The target is a DarT domain-containing protein from Enterococcus villorum, possibly just one domain of it. The site is a largely helical surface, with adjoining loops, where hydrophobic side chains lie among lysines and an arginine.

Target sequence: MIRNETDTLYHITKAMNVKSIEKYGLVGAFKARKLMEKETGGAICHFNNQTYNTLVKYAPDDLDIYRATFMFDKESSLKEELAPLVNDPCFLEIEASYLDKDCLKVCNSAIASRLMNYSKLDQEKLAVLYWKTAMPYEIYRSNKEKVLNIFERIGILYQPEYVYFKEIPSKHILNLNTNKRRKQENK

Starting binder, a 68-residue minibinder: MKFSEKDLELALFFVKNFEGLEELYKIFGGDPDDRPKDIMREFAEQLKDSDDPEGRRVYRELKRVLRR

The two are predicted to dock like this:
């Protein structure tokens, strides 16, 4: 039986952050940034600070941005695009089946990655649109190929990324357990 | 073939975001043309004969945005 009802999602972080994530889980980019100031860590979100702060500034009130974790699926080009940009990258694996689907949205990373290339006025419009065009995960999952086709046909650059507006306990991060198993097997 | 509930939710998403998608297209340097409206016309064609009350509601909203 093929399990194609849910996705394995990936979060990229610096390997130096893994011990903190084992202890606290994925607590969201805003809270994680404050923790990193105490532990001399790098950012654990894949956007630069200026981009992230702009997205947060224009986020709607009904989204819990302070707990947001940014992820991508196995088919995403973001895995290959982001790895060279993160020093000592580590990809954490999360099954979407463990997530509260009402708190999971699919957003357009192409807006975020290009945000700083535009005027301040357009940055505001793009940040608002990043959140306004966020799609509930279940709608995207049920229509993935059609969604990708529609954006391509419209001519809007679209690069899906998954944003989860709750903290993720470390027990739901698969390869933290896999790493422990590999150590035991190698002995 | 009946338009699924998930297809209706997708159509509604694009209807609700139509103006935002047009603005995004323009900011990203798109040429002026009717590409976003063409997608809305495709949804409308799929829904014009819907027996489902929600399908007829979405069709009405599609007609509204297409007349702008």
């Amino acid at each position: 039986m093929i399990r194609n009802e849910t996705d394995t999602l990936y979060h990229i972080t610096k390997a130096m952050n893994v011990k903190s994530i084992e202890k606290y889980g994925l607590v969201g980019a805003f809270k994680a940034r404050k923790l990193m100031e105490k532990e001399t860590g790098g950012a654990i979100c894949h956007f630069n600070n200026q981009t992230y702060n702009t997205l947060v500034k224009y986020a709607p009130d009904d989204l819990d941005i302070y707990r947001a974790t940014f992820m991508f699926d196995k088919e995403s080009s973001l895995k290959e695009e982001l790895a060279p940009l993160v020093n000592d990258p580590c990809f954490l694996e999360i099954e979407a089946s463990y997530l509260d689907k009402d708190c999971l949205k699919v957003c357009n990373s192409a807006i975020a990655s290009r945000l700083m290339n535009y005027s301040k006025l357009d940055q505001e419009k793009l940040a608002v649109l990043y959140w306004k065009t966020a799609m509930p995960y279940e709608i995207y999952r049920s229509n993935k190929e059609k969604v990708l086709n529609i954006f391509e046909r419209i001519g809007i650059l679209y690069q899906p990324e998954y944003v989860y507006f709750k903290e993720i306990p470390s027990k739901h991060i698969l390869n933290l357990n896999t790493n422990k198993r590999r150590k035991q097997e190698n002995k | 073939m009946k338009f699924s509930e998930k297809d209706l939710e997708l159509a509604l998403f694009f209807v609700k975001n139509f103006e935002g998608l047009e603005e995004l297209y323009k900011i990203f340097g798109g040429d002026p043309d009717d590409r976003p409206k063409d997608i809305m016309r495709e949804f409308a064609e799929q829904l014009k004969d819907s027996d489902d009350p929600e399908g007829r509601r979405v069709y009405r909203e599609l007609k509204r945005v297409l007349r702008r």

The binder's first helix supplies most of the interface, including L10, F13, F14, L21, L24 and F28. Binder residues D7, E23 and E42 form salt bridges with target K146, K125 and R153, respectively. All structures and changes in binding here are predictions, not measurements. Each mutant is made from the best design so far, called the reference, and compared with it. Substitutions are always in the binder.

Following D7->S + L10->Y + E42->K, how does the binder compare with the reference? It is predicted to bind far worse, with no reliable pose. D7 and E42 lose the charges that pair with target K146 and R153, and tyrosine may be too bulky for L10's place against M135, N143, K146 and V147.

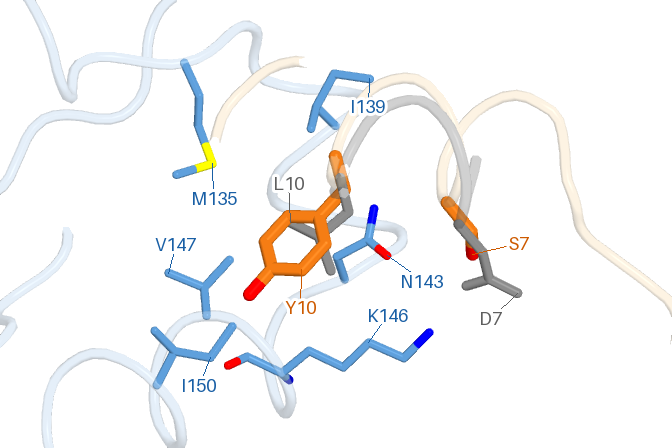
L10->Y and D7->S near target M135, N143, K146 and V147, with old side chains gray, new ones orange and target residues blue. Here and below, any dashes link polar atoms that lie close in one sampled model; the description keeps to bonds found in a majority of the models.

How does F14->K + L21->F + E42->D look for binding? Very poor in the prediction, which settles on no clear placement. Binder F14 and L21 both rest on target F151, so a charge at one and a larger ring at the other plausibly disrupt that hydrophobic cluster. Aspartate also has less reach toward R153.

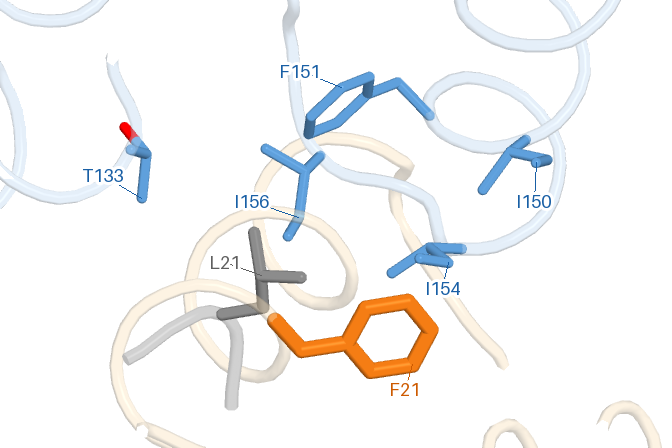
L21->F, overlaid on the reference pose, near target F151 and I156.

Briefly: F14->P and binding? It greatly impairs predicted binding and leaves the pose uncertain. Proline removes the ring lying against target I150 and F151 and tends to kink a helix; either could be responsible.

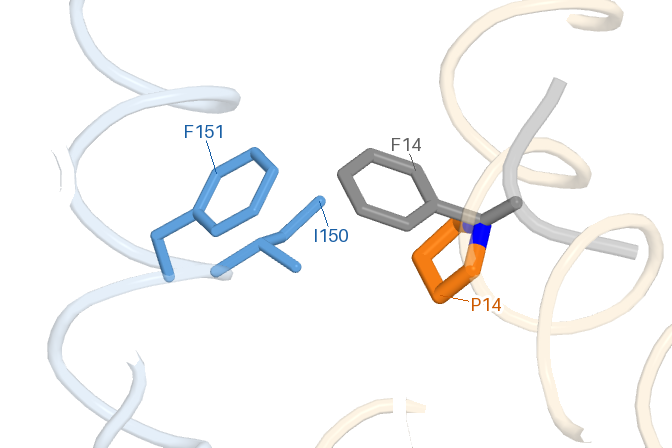
F14->P beside target I150 and F151.

With L10->I + L21->E + E42->S, how does the binder fare? Computed binding is far worse, and no dependable complex emerges. Glutamate brings charge to hydrophobic target F151 and I156, serine gives up the R153 salt bridge, and isoleucine branches closer to the backbone than leucine. Their separate costs are unknown.

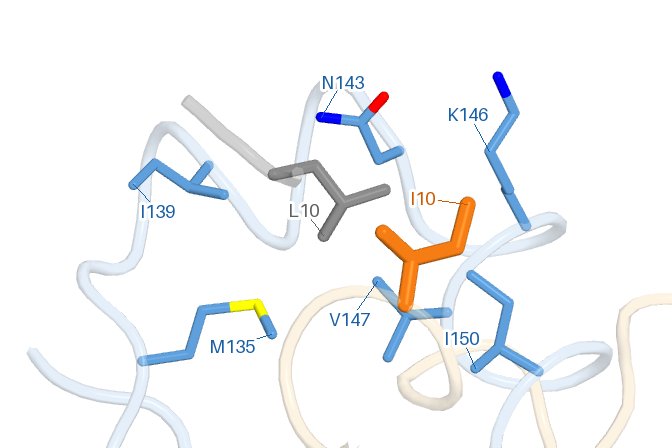
L10->I, overlaid on the reference pose, near target M135, N143, K146 and V147.

How does K6->A + F28->Q + D31->K look? Promising: predicted binding improves, and this mutant becomes the reference. A6 no longer touches target S142 but keeps the backbone hydrogen bond to N143. Q28 trades the ring's contacts with I111, Y118 and I156 for a hydrogen bond to the L157 backbone, which may suit this loop. Position 31 makes no lasting contact before or after, and no single substitution can be credited.

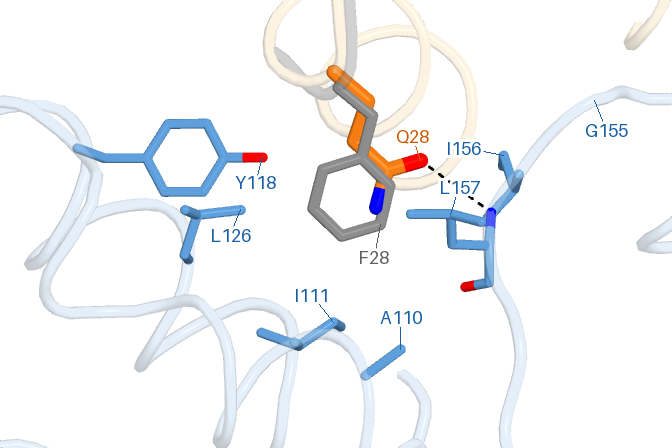
F28->Q among target I111, Y118, I156 and L157.

Briefly: L10->G + F14->Q + R35->F and binding? Predicted binding falls sharply, without a trustworthy pose. Glycine removes the side chain against target N143, K146 and V147, while glutamine puts a polar group by I150 and F151. These changes probably obscure any effect of replacing R35 beside target I154.

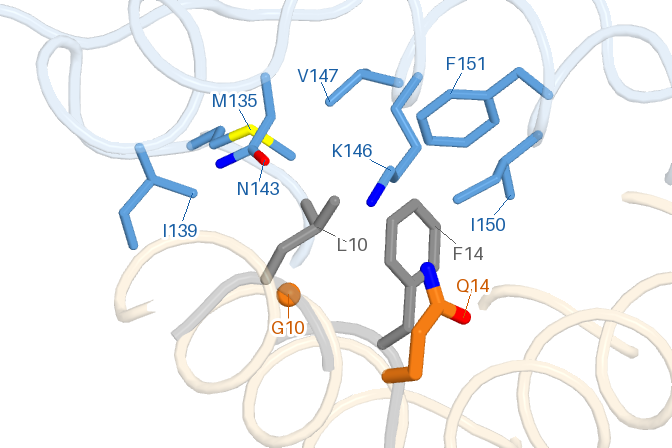
L10->G and F14->Q, overlaid on the reference pose, near target K146, V147, I150 and F151.

Following F13->K + E23->K + I27->M, how does the binder compare? It is expected to bind far worse. K13 still contacts target T133 and M135 and adds hydrogen bonds to the K132 and A134 backbone, but K23 turns the salt bridge with K125 into a meeting of like charges. M27 loses contact with Y118 and K125. Repulsion and lost packing seem to outweigh the new bonds.

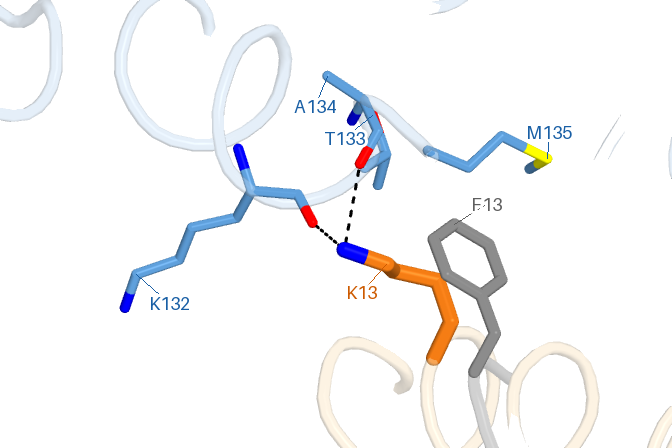
F13->K beside target K132, T133, A134 and M135.

How does L21->I + P36->D + E42->K look for binding? Very poor; the modelled binder finds no convincing position. Lysine would face target R153 with the same charge, and isoleucine may fit F151 and I156 less well. P36 only grazes I154, so it has little contact to lose.

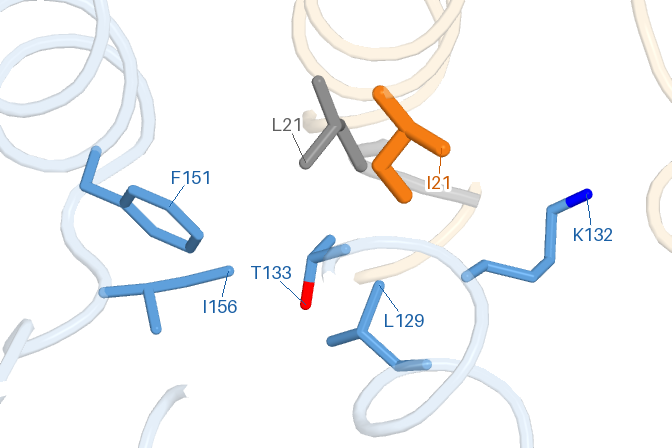
L21->I near target F151 and I156.

Briefly: F13->M + L21->A + E23->D and binding? The prediction is a large loss, with the pose unresolved. The ring against target T133 and M135 is gone, alanine likely leaves a gap at F151 and I156, and aspartate may fall short of K125.

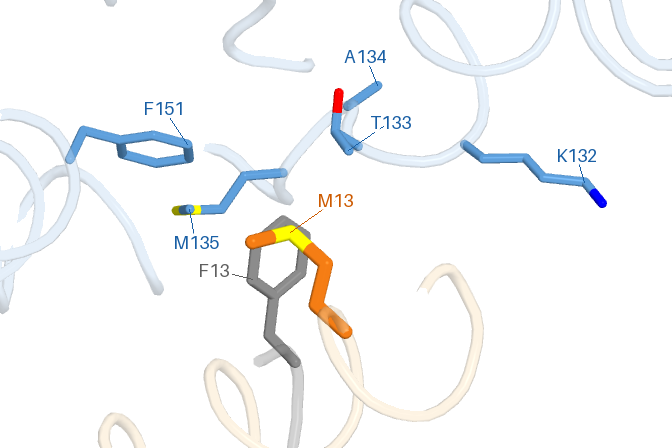
F13->M near target T133 and M135.

After A6->K + L10->S + E42->Q, how does the binder stand? It is computed to bind far worse and cannot be placed reliably. K6 merely restores the starting residue. Likelier causes are a small polar serine facing target V147 and a neutral glutamine unable to form a salt bridge with R153.

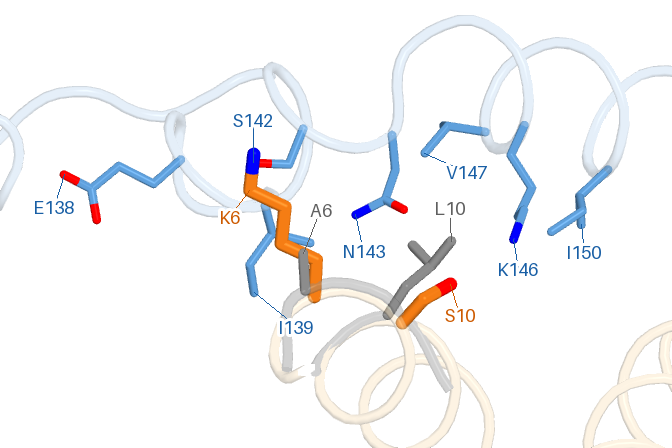
L10->S and A6->K, overlaid on the reference pose, near target S142, N143, K146 and V147.

How does R35->S look? Promising: predicted binding improves, and the substitution is carried forward. Arginine rests on target I154, whereas serine only brushes it. However, binder K31 gains a backbone-to-backbone hydrogen bond with I154 and F13 adds contacts with A134 and P136, though some packing on I156 and R153 is lost. A smaller, uncharged residue may let the binder's loop settle better near the positive R153.

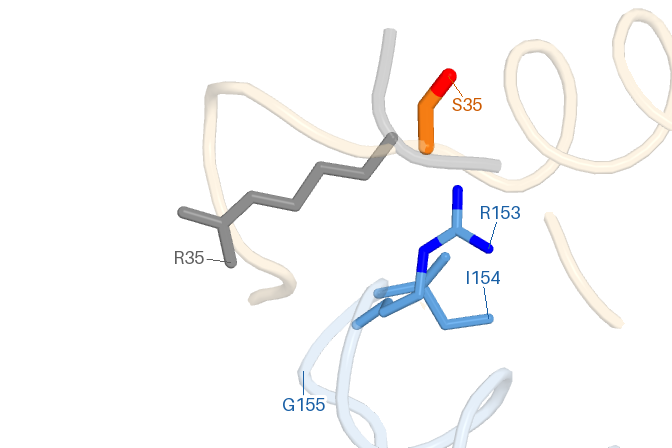
R35->S beside target R153, I154 and G155.

Briefly: D7->Q and binding? No clear effect is predicted, so the reference stays. The salt bridge with target K146 disappears and glutamine just skims N143, while binder L10 gains contacts with M135 and I139. This bridge appears dispensable.

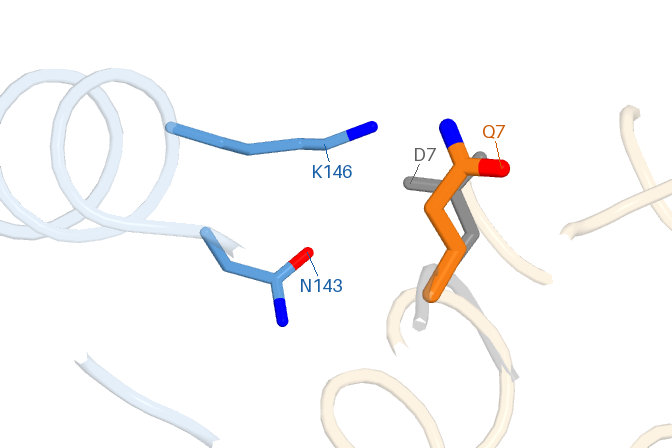
D7->Q near target N143 and K146.

Following F43->M, how does the binder compare with the reference? It is predicted to bind comparably, and the substitution is not kept. Phenylalanine leans on target I150 and methionine hardly reaches it, suggesting that this contact contributes little.

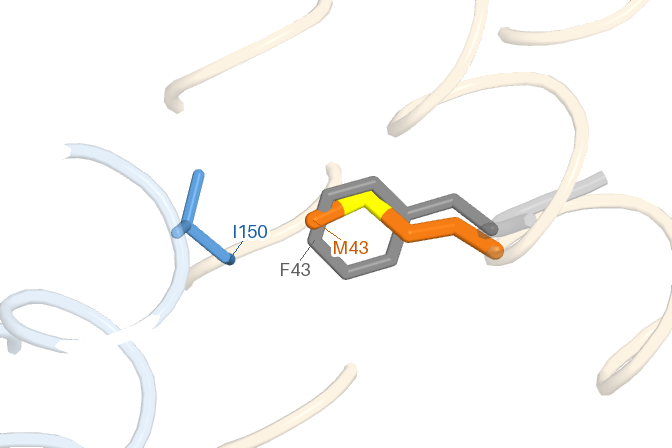
F43->M beside target I150.

How does D7->N + L24->D + K31->M look for binding? Poor; computed binding deteriorates. D24 gives up leucine's packing against target I111, L129 and I156, M31 lacks the backbone bond to I154, and N7 loses the K146 salt bridge. Since D7->Q loses both of those polar links without evident cost, aspartate in a hydrophobic spot is the main suspect.

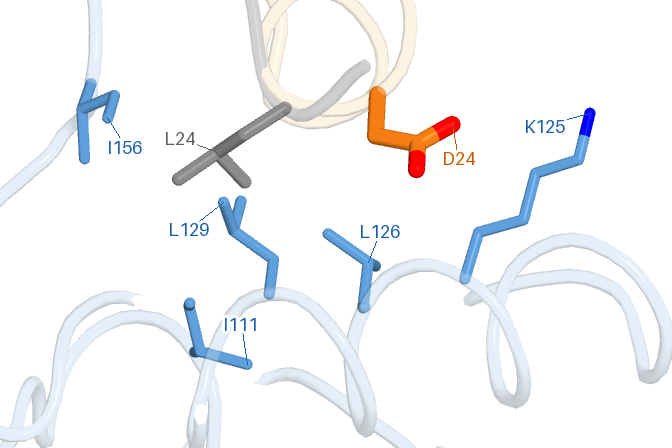
L24->D among target I111, K125, L129 and I156.

Briefly: L10->H + E23->D + G29->A and binding? Together they severely impair it in the model. H10 touches the same target residues as leucine, N143, K146 and V147, but is more polar and differently shaped. D23 loses the K125 salt bridge and the L129 contact, and A29 loses a faint touch on G155. The blame cannot be divided.

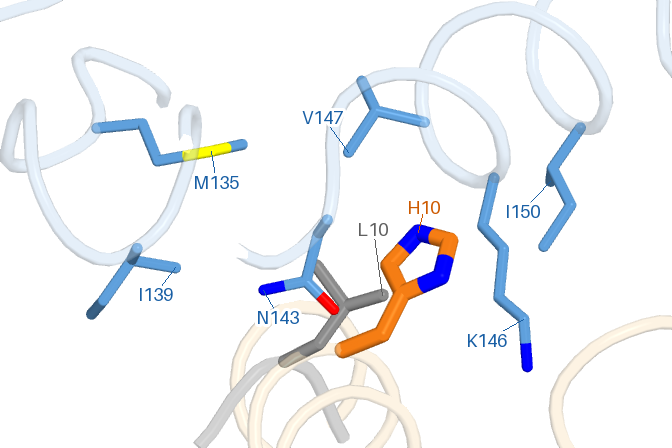
L10->H near target N143, K146 and V147.

With L24->Y, how does the binder fare? It is predicted to bind far worse. Tyrosine keeps the contacts with target I111, L129 and I156 and adds L126, so these do not explain the drop. Elsewhere, binder F13 loses A134 and P136, and E23 loses L129, hinting that the larger ring shifts the helix.

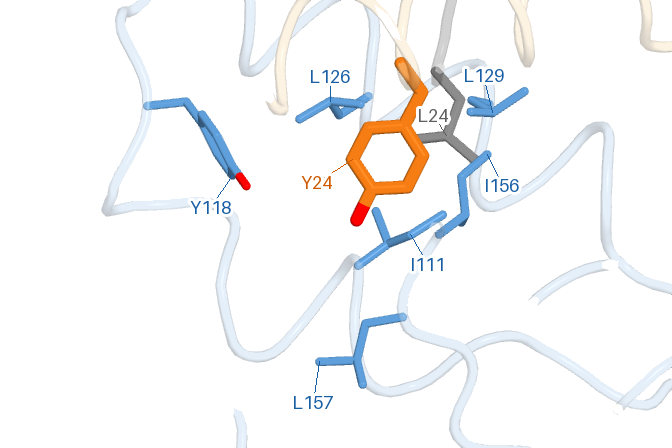
L24->Y among target I111, L126, L129 and I156.

How does E9->A + G20->A + Y25->N look? Promising: modelled binding improves, giving a new reference. A9 keeps the contact with target I139. A20 packs against K132 where glycine only grazed L129, and alanine generally steadies helices. N25 replaces tyrosine's packing on I154 with a hydrogen bond to its backbone. The binder's loop loses its K31 bond but gains backbone bonds from D33 and D34 to the R153 backbone. The gain belongs to the set as a whole.

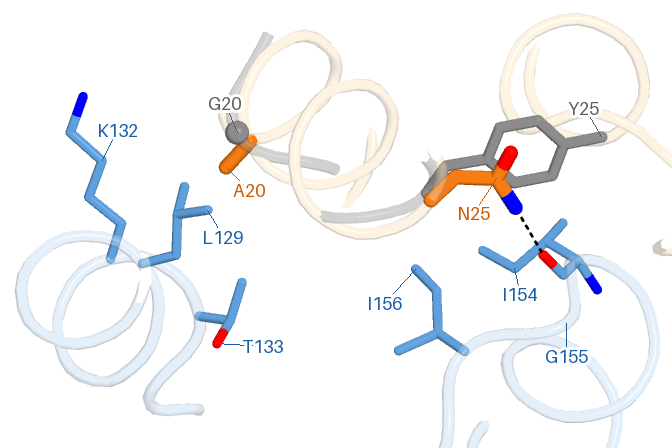
Y25->N and G20->A near target L129, K132 and I154.

Briefly: Q28->M and binding? The prediction is essentially unchanged, so Q28 stays. Methionine exchanges the hydrogen bond to the target's L157 backbone for packing on I111 and L126, apparently an even trade.

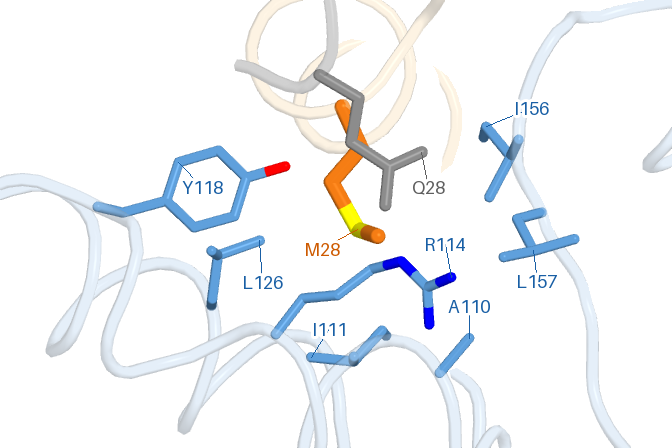
Q28->M among target I111, L126 and L157.

The best design overall carries K6->A + E9->A + G20->A + Y25->N + F28->Q + D31->K + R35->S. It is predicted to bind far better than the start, with a confidently modelled interface.

Final sequence: MKFSEADLALALFFVKNFEALEELNKIQGGKPDDSPKDIMREFAEQLKDSDDPEGRRVYRELKRVLRR

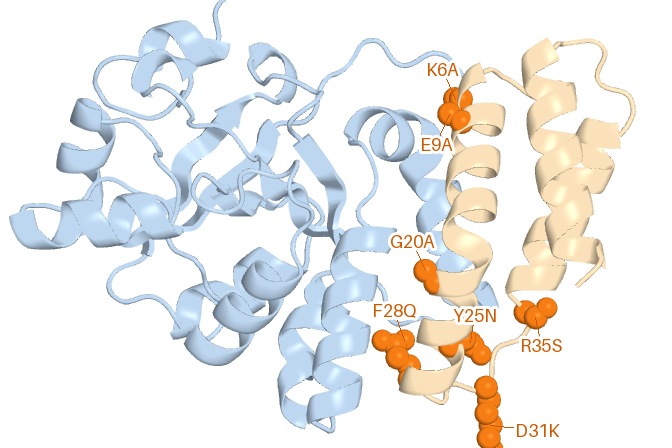
The final complex, with the target pale blue, the binder pale orange and side chains that differ from the start as orange spheres.

The predictions favor a well-fitted hydrophobic face on the binder's first helix: L10 against target I139, N143 and K146, F13 over T133 to P136, F14 on I150 and F151, L21 on F151, and L24 among I111, L129 and I156. Every mutant altering one of these fares worse, though only F14->P and L24->Y are tested alone. Proline, charge and large changes in size are best avoided there.

Around that face, the predictions favor keeping binder E23 and E42 and avoiding lysines opposite target K125 and R153, although those positions change only alongside others and E23's final contact is with L129 alone. They also favor serine at binder position 35 and, as a group, alanines at 9 and 20 with an asparagine at 25 that hydrogen-bonds to the target's backbone. Binder positions 7, 28 and 43 appear more forgiving, with 28 accepting either glutamine or methionine.